A binding site made of an exposed aromatic ring, with polar and charged loops beside it, poses a chemical problem: a partner has to cover the greasy surface while satisfying the hydrogen-bonding groups next door. Our site lay on a HIRAN domain-containing protein from Gammaproteobacteria, and our binder was a nanobody, numbered sequentially along its chain. Every structure and every outcome here came from computation, and none from experiment.

The target sequence was: MGSPTDNYWWTHRMSLFECYSHSLHRPGARTMKQSQMLAALFRFPARHLARKIHSRTTTIPSRKKVILQESPLAGFQYHRGPAIWPFLQVGETLHLKRETSNPHDRFAIAVWFKNEHLGYIPKRENRTLARLLDQGERLEATIIRLLDDDNPWRRIRFQVTWVGERTSEWVS

The starting nanobody was: QVQLQESGGGLVQAGGSLRLSCAASGSISSSDLMGWYRQAPGKQREFVAISRGKYRLYAGSVKGRFTISRDNAKNTVYLQMNSLEPEDTAVYYCNVNINLVDYWGQGTQVTVSA

Computed backbone of the complex, before any changes:
């Protein structure tokens, strides 16, 4: 399964787990620098898998995905979270929308389920993600935990991943 | 495997009504998501309405005009569309989501003439 080509991200820079751990632990003096994140994302050299010459092989473009952070949802109780709760599932994809004109946070990123506003990426951990979005990068949010808890900060936990450009690599 | 069979699409005048039906074959729990999406020419597929158990959720553009209902004994979901507008013209797709796997119908055309 894992060829040497799968590991450029892991062998050249910070591992996906290290990126994730940095976001989760919120090291007091540092956030992951934008340049370090971009270098990690773009140092994954495309090592092409051997292409099959078979005319019957279906070509499936692949996308590189990098886990950036895990976050709780901020503001669950102030938006549509309670109304949407019965429809949420672990594994569901959430939409991230940049709010550059937000008067309370210049780095605000709204989190949406379909056409419904759930809340925000927490203010203290949204800066790098906001800059990636402003540069046109694709980010996905995926629900990893749902708790029916009185504390709104514990209700929804999601993972943010960078979705790389489609490559010419083949999967057979 | 779940197969979805849609019916009820067609041509209707603005202000009119239409009822879509989608029957599902196979095992579907009342707790599985069932609903409707639509795709107008040149646009991305968009959520219209979904249901899970007794809960129902609508896109803002159709709230108050469209009603989703569900007959769990028949594994069928309905979309009652009232006060139709030309902007509702689209292919309407039935969807069932089971354990995060989406199953789609073939789509049924709804055309609303002025």

In the starting model, the binder's Leu33 in CDR1 and Ile50, Arg52, Tyr55 and Leu57 in CDR2 gathered around Phe87, on a target helix. From CDR3, Asn97 and Leu100 reached the stretch from the target's Gln89 to Glu92, while the framework residues Tyr37 and Phe47 met the loop carrying its Lys114 and Asn115. Each design was compared with the parent sequence, meaning the best one up to that point.

It was through N97D that the binder was first modified, and its predicted affinity fell sharply. Asn97 had made a hydrogen bond to the target's Gln89, and with aspartate the complex could not be placed reliably. Aspartate keeps the shape but gives up the amide's hydrogen-bond donor and adds a charge, perhaps unwelcome near the target's Glu92.

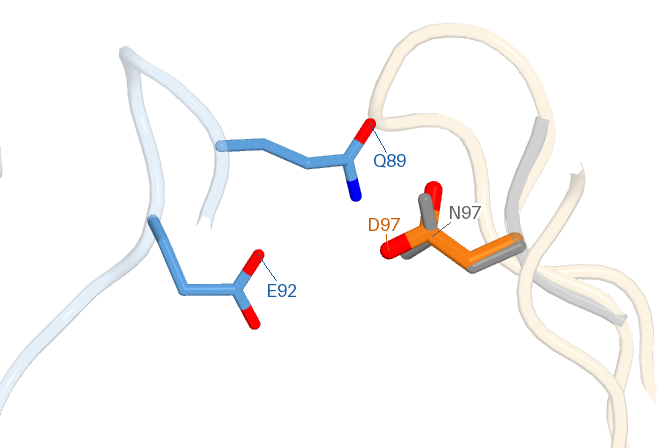
N97D is shown by the target's Gln89 and Glu92, with the old side chain gray, the new one orange and target residues blue. Here and below, any dashes link polar atoms that lie close in one sampled model; the text counts only contacts that most of the models share.

After L100Y, modelled binding deteriorated greatly. Leu100 had rested against the target's Gln89, Gly91 and Glu92, whereas tyrosine gave no dependable arrangement. A glycine lets a side chain come close to the backbone, and a long, rigid ring may have fitted that surface poorly.

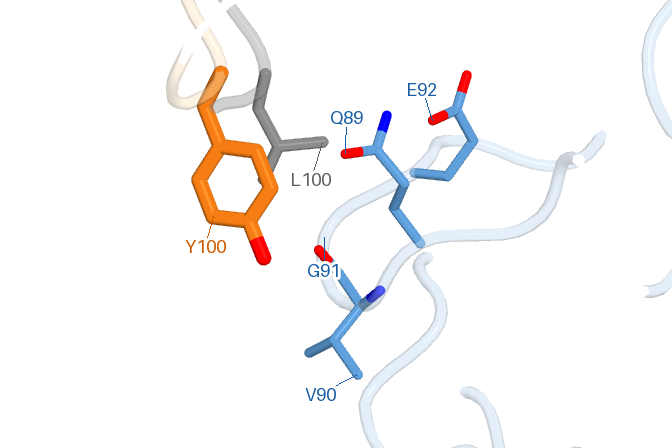
L100Y is overlaid on the parent's pose beside target residues Gln89 to Glu92.

For L33A+L57I+L100A, the computed result was a loss relative to the parent sequence. The binder's Leu33 and Leu57 had touched Phe87, and Leu100 had covered the patch around Gly91. No trustworthy model of the new complex emerged. The alanines removed hydrophobic surface and the isoleucine moved a branch point, but the blame could not be divided among them.

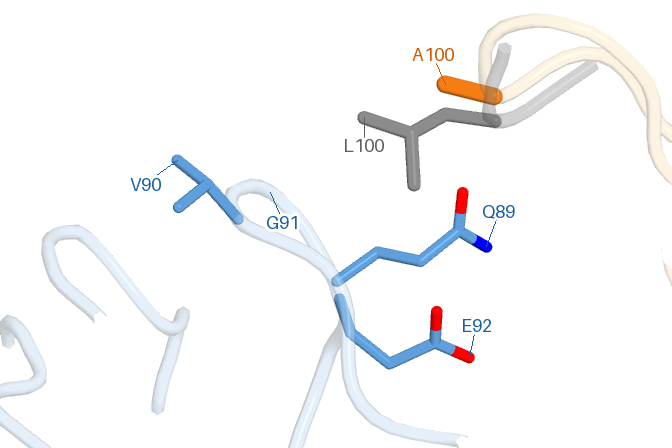
L100A is shown against the target's Gln89, Val90, Gly91 and Glu92.

With I50V+R56Y+L100W, predicted affinity dropped steeply. The binder's Ile50 had lain against Phe87, Arg56 had only grazed it, and the variant's position on the target was uncertain. Valine shortened a contact residue while tryptophan put a large ring at position 100, and either might have hurt, as might the new tyrosine.

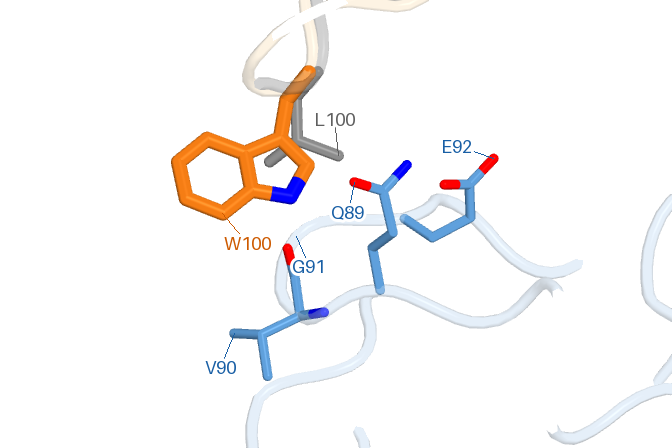
L100W is overlaid on the target stretch from Gln89 to Glu92.

Modelled binding after R52H was far poorer. Arg52 had donated a hydrogen bond to the backbone of the target's Pro86 and leaned on Phe87 and Gln89. Histidine left the docking unresolved, probably because a short ring could not reach the carbonyl while also lying along the neighbouring side chains.

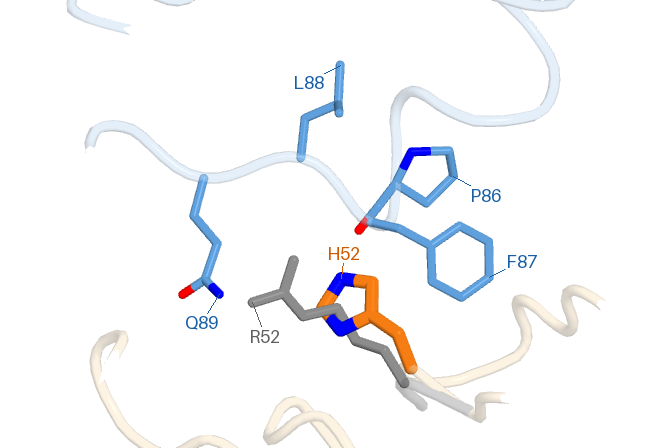
R52H is shown near the target's Pro86, Phe87, Leu88 and Gln89.

When we examined I50N, the prediction was a heavy loss against the parent sequence. Ile50 had supplied a hydrocarbon surface for the target's Phe87, and no credible complex was found with asparagine. Although similar in size, an amide sheds its water at a cost, which a phenyl ring would do little to repay.

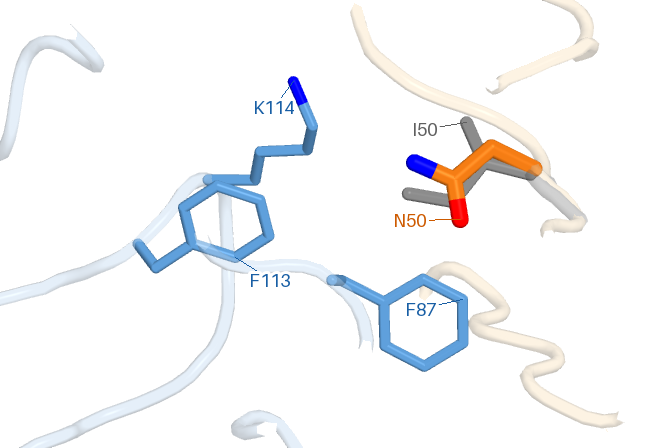
I50N is drawn among the target's Phe87, Phe113 and Lys114.

The substitution Y55K lowered expected affinity severely. Tyr55 had covered the target's Pro86 and Phe87, while the lysine variant had no well-defined placement. Aromatic faces sit well against both proline and phenylalanine, and a flexible, charged chain was presumably a poor replacement.

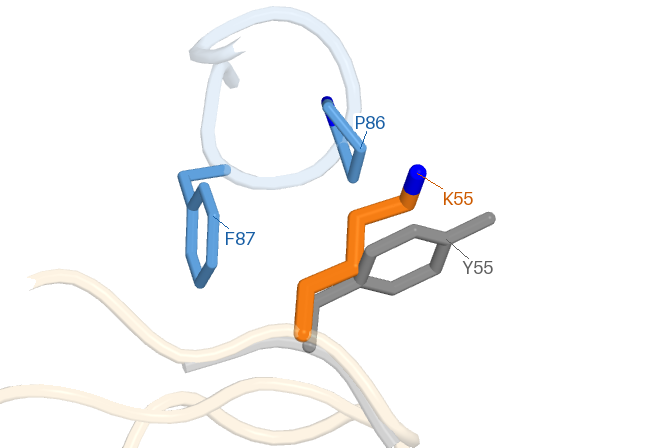
Y55K is overlaid beside the target's Pro86 and Phe87.

After L33I+Y55H+R56T, predicted binding improved greatly, and this design became the parent sequence. Ile33 still touched the target's Phe87, His55 kept a ring against Pro86 and Phe87, and Thr56 was as peripheral as the arginine before it. Elsewhere, the binder's Leu57 picked up the target's Phe113, and Arg52 let go of Gln89. The gain may have come from a snugger hydrophobic cluster, or from shedding positive charge near a site bearing Arg80 and Lys114, but no single substitution could be credited.

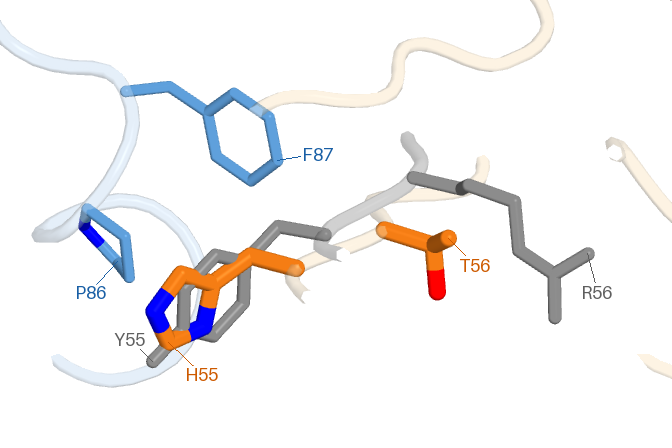
Y55H and R56T are shown with the target's Pro86 and Phe87.

For S51F, the computed result was a gain over that parent, so the phenylalanine was carried forward. Neither serine nor phenylalanine did more than brush the target's Phe87, although the binder's framework Glu46 now met the target's Asn115. The direct contacts did not explain the gain; the ring may have acted by supporting CDR2 within the nanobody.

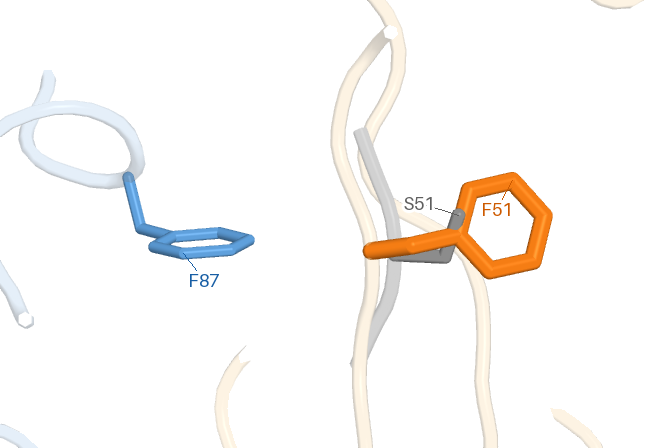
S51F is shown near the target's Phe87.

The binder was then modified through L100T, and its predicted affinity fell a long way. Threonine left the patch around Gly91 and only skimmed the target's Thr11 and Arg13. The binder shifted, and its Arg52 traded the backbone hydrogen bond to Pro86 for one to Phe87 and touched Gln89 again. Ile50 gained the target's Lys114, but Leu57 lost Ala83 and Asn97 lost its bond to Gln89. A small polar residue apparently could not hold this edge as leucine had.

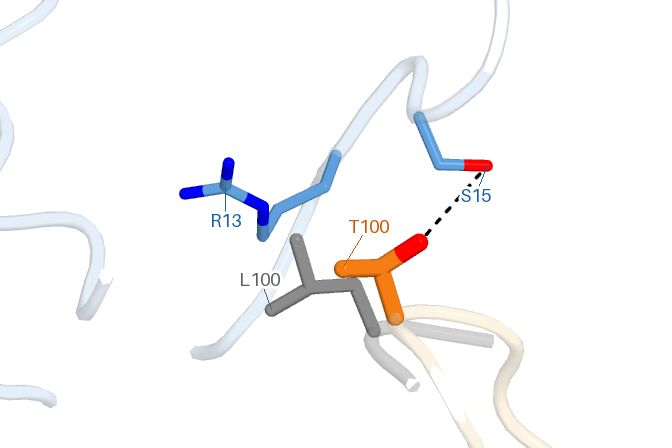
L100T is shown in the variant's pose with the target's Arg13 and Ser15.

Modelled binding after L57P+Y58W+L100F deteriorated markedly. Leu57 had contacted the target's Ala83 and Phe87, the backbone of Tyr58 had hydrogen-bonded to Arg80, and the variant could not be docked with any certainty. Proline could have distorted this segment as well as removing the leucine, though another ring at position 100 and the bulky tryptophan were also suspects.

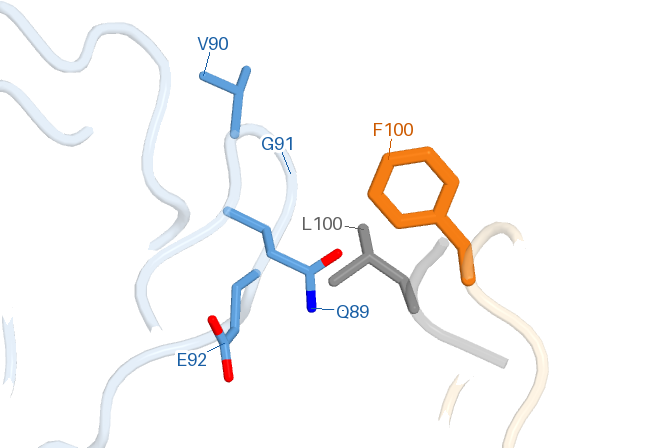
L100F is overlaid beside target residues Gln89 to Glu92.

For L100E, the prediction was a large loss relative to the parent sequence. In place of leucine's packing, glutamate made a hydrogen bond to the target's Thr93 but brought its charge close to Glu92. The binder moved, losing its Arg52 bond to Pro86, its Leu57 contact with Ala83 and its Glu46 contact with Asn115. The new hydrogen bond seemed poor compensation for repulsion and lost hydrophobic cover.

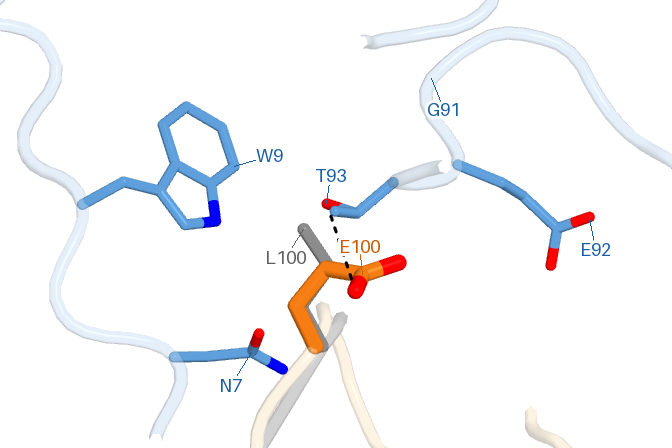
L100E is shown with the target's Trp9, Gly91, Glu92 and Thr93.

With R52V, expected affinity plunged. Arginine's bond to the backbone of Pro86 and its contact with Phe87 gave way to an indeterminate complex. Valine has neither the reach nor a side-chain donor, which suggested that hydrophobic character alone was not enough here.

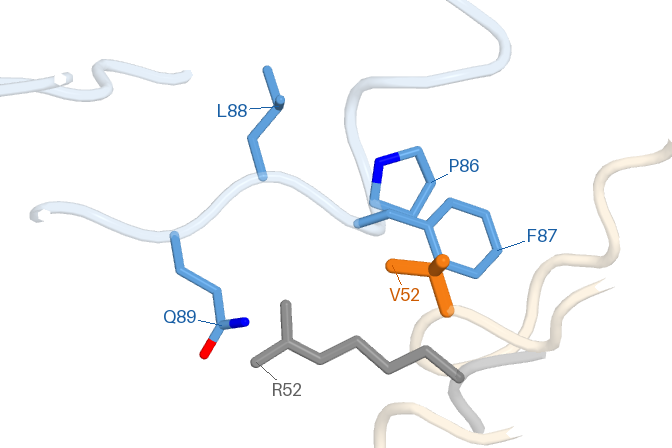
R52V is overlaid near target residues Pro86 to Gln89.

After Y58D, predicted binding improved, and this design took over as the parent sequence. Residue 58 kept its hydrogen bond to the target's Arg80, which came from the backbone and so did not require tyrosine. The binder adjusted its position, and Leu57 gained the target's Ile84. A negative charge may have suited the surroundings of Arg80, but no salt bridge appeared, so that remained an inference.

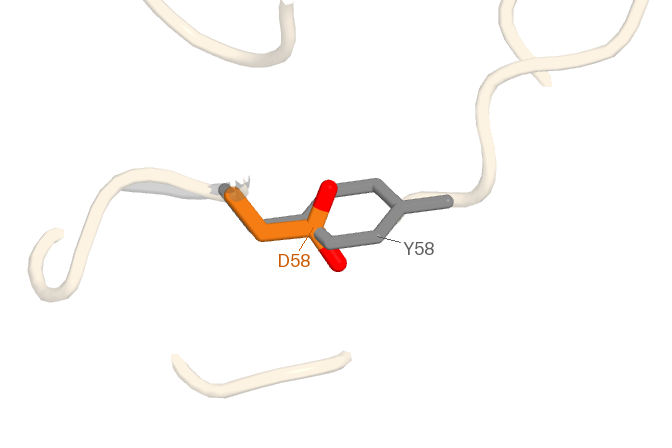
Y58D is shown in the variant's pose, with no target residue close enough to be drawn.

When binding was computed for R52D, the result was a severe loss. Instead of holding Pro86 and Phe87, residue 52 made a backbone hydrogen bond with the target's Lys64 and lay against Trp162, in a different binding mode altogether. Like histidine and valine, aspartate lacked arginine's long reach, and its carboxylate could not donate to a carbonyl.

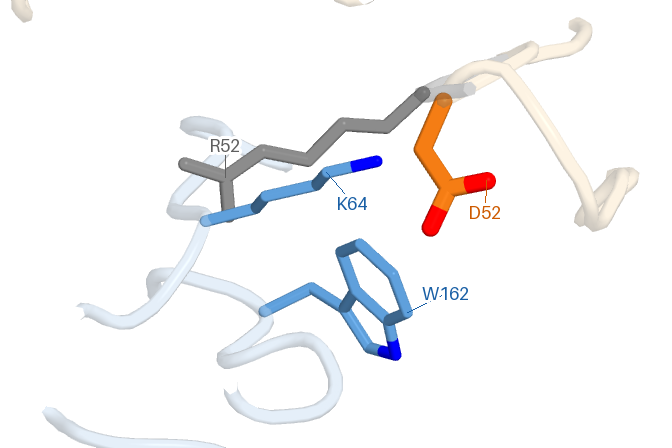
R52D is shown with the target's Lys64 and Trp162.

It was through I50R+T56I+N97T that the binder was next altered, and its predicted affinity fell sharply. Arg50 still touched the target's Phe87 and Ile56 stayed marginal, but Thr97 lost the hydrogen bond to Gln89 and merely brushed Lys114. As the binder shifted, Arg52 regained Gln89, while the framework's Glu46 and Phe47 lost contacts with the loop of Lys114 and Asn115. The missing amide and a positive charge near Lys114 were both plausible causes, and this design could not separate them.

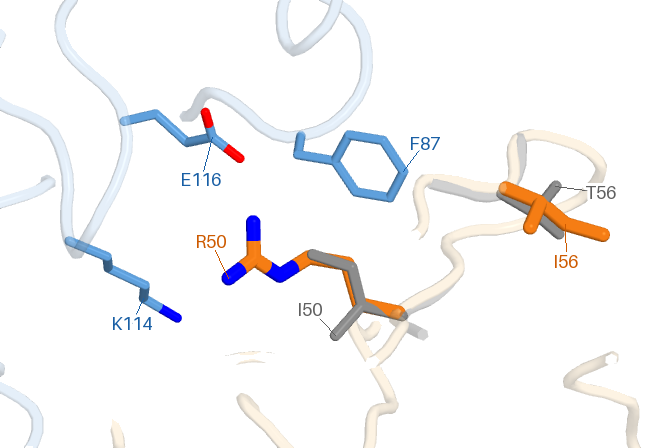
I50R and T56I are shown with the target's Phe87, Lys114 and Glu116.

Modelled binding after F51M+R52S+L100Y deteriorated greatly, and the nanobody settled in another orientation. Met51 made no lasting contact, and Ser52 lay on the target's Trp162, having left Pro86 and Phe87. Tyr100 moved from the Gly91 patch to the target's Ser62, Arg63 and Lys65, hydrogen-bonding to the backbone of Arg63. Losing Arg52 or Leu100 had each been costly alone, so losing both probably left too little to hold the original site.

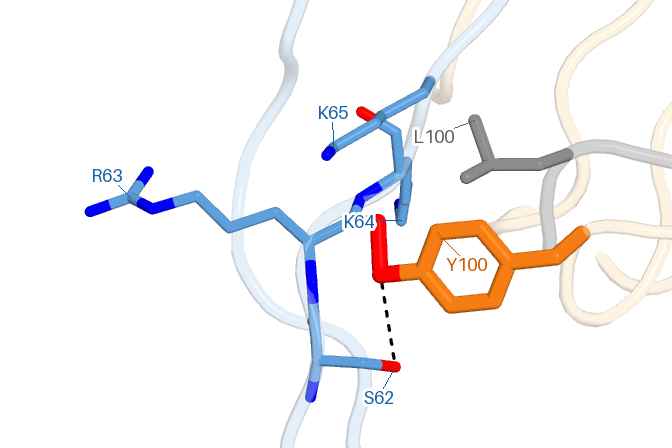
L100Y is shown in the variant's pose beside target residues Ser62 to Lys65.

The best design overall therefore carried L33I+S51F+Y55H+R56T+Y58D. It was predicted to bind far better than the starting nanobody, with a confidently modelled interface.

Its sequence was: QVQLQESGGGLVQAGGSLRLSCAASGSISSSDIMGWYRQAPGKQREFVAIFRGKHTLDAGSVKGRFTISRDNAKNTVYLQMNSLEPEDTAVYYCNVNINLVDYWGQGTQVTVSA

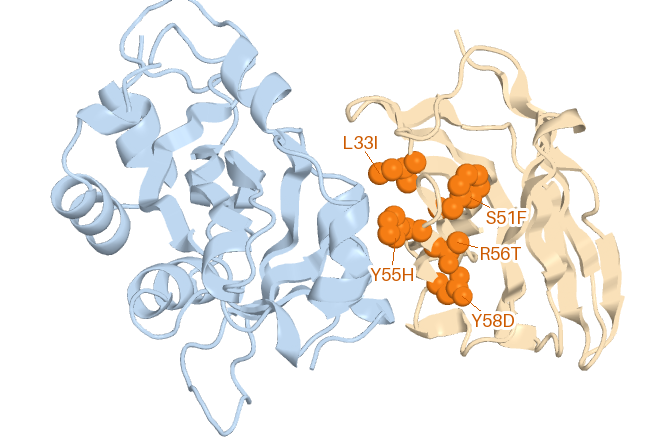
The whole final complex is shown with the target pale blue, the binder pale orange and the side chains that differ from the start as orange spheres.

So what did this target want? Above all, the predictions favored a close, largely hydrophobic enclosure for its Phe87. On the binder, that meant aliphatic side chains at Ile33 and Ile50, a ring at position 55 over the target's Pro86 and Phe87, and Leu57 spanning Ala83, Ile84, Phe87 and Phe113. They favored Arg52 as a long donor to the backbone of Pro86, the neutral amide of Asn97 for Gln89, and the medium-sized hydrocarbon of Leu100 against Gln89, Gly91 and Glu92. The framework contributed too, with Tyr37, Glu46, Phe47 and Gly60 meeting the target from Lys114 to Glu116.

The predicted gains came with conservative substitutions in the cluster around Phe87 and freer ones at its margins, namely Phe51, Thr56 and Asp58. The models argued against shortening Arg52, putting a polar residue at position 50 or lysine at 55, bringing an acid toward the target's Glu92 from position 97 or 100, and exchanging Leu100 for something smaller or aromatic.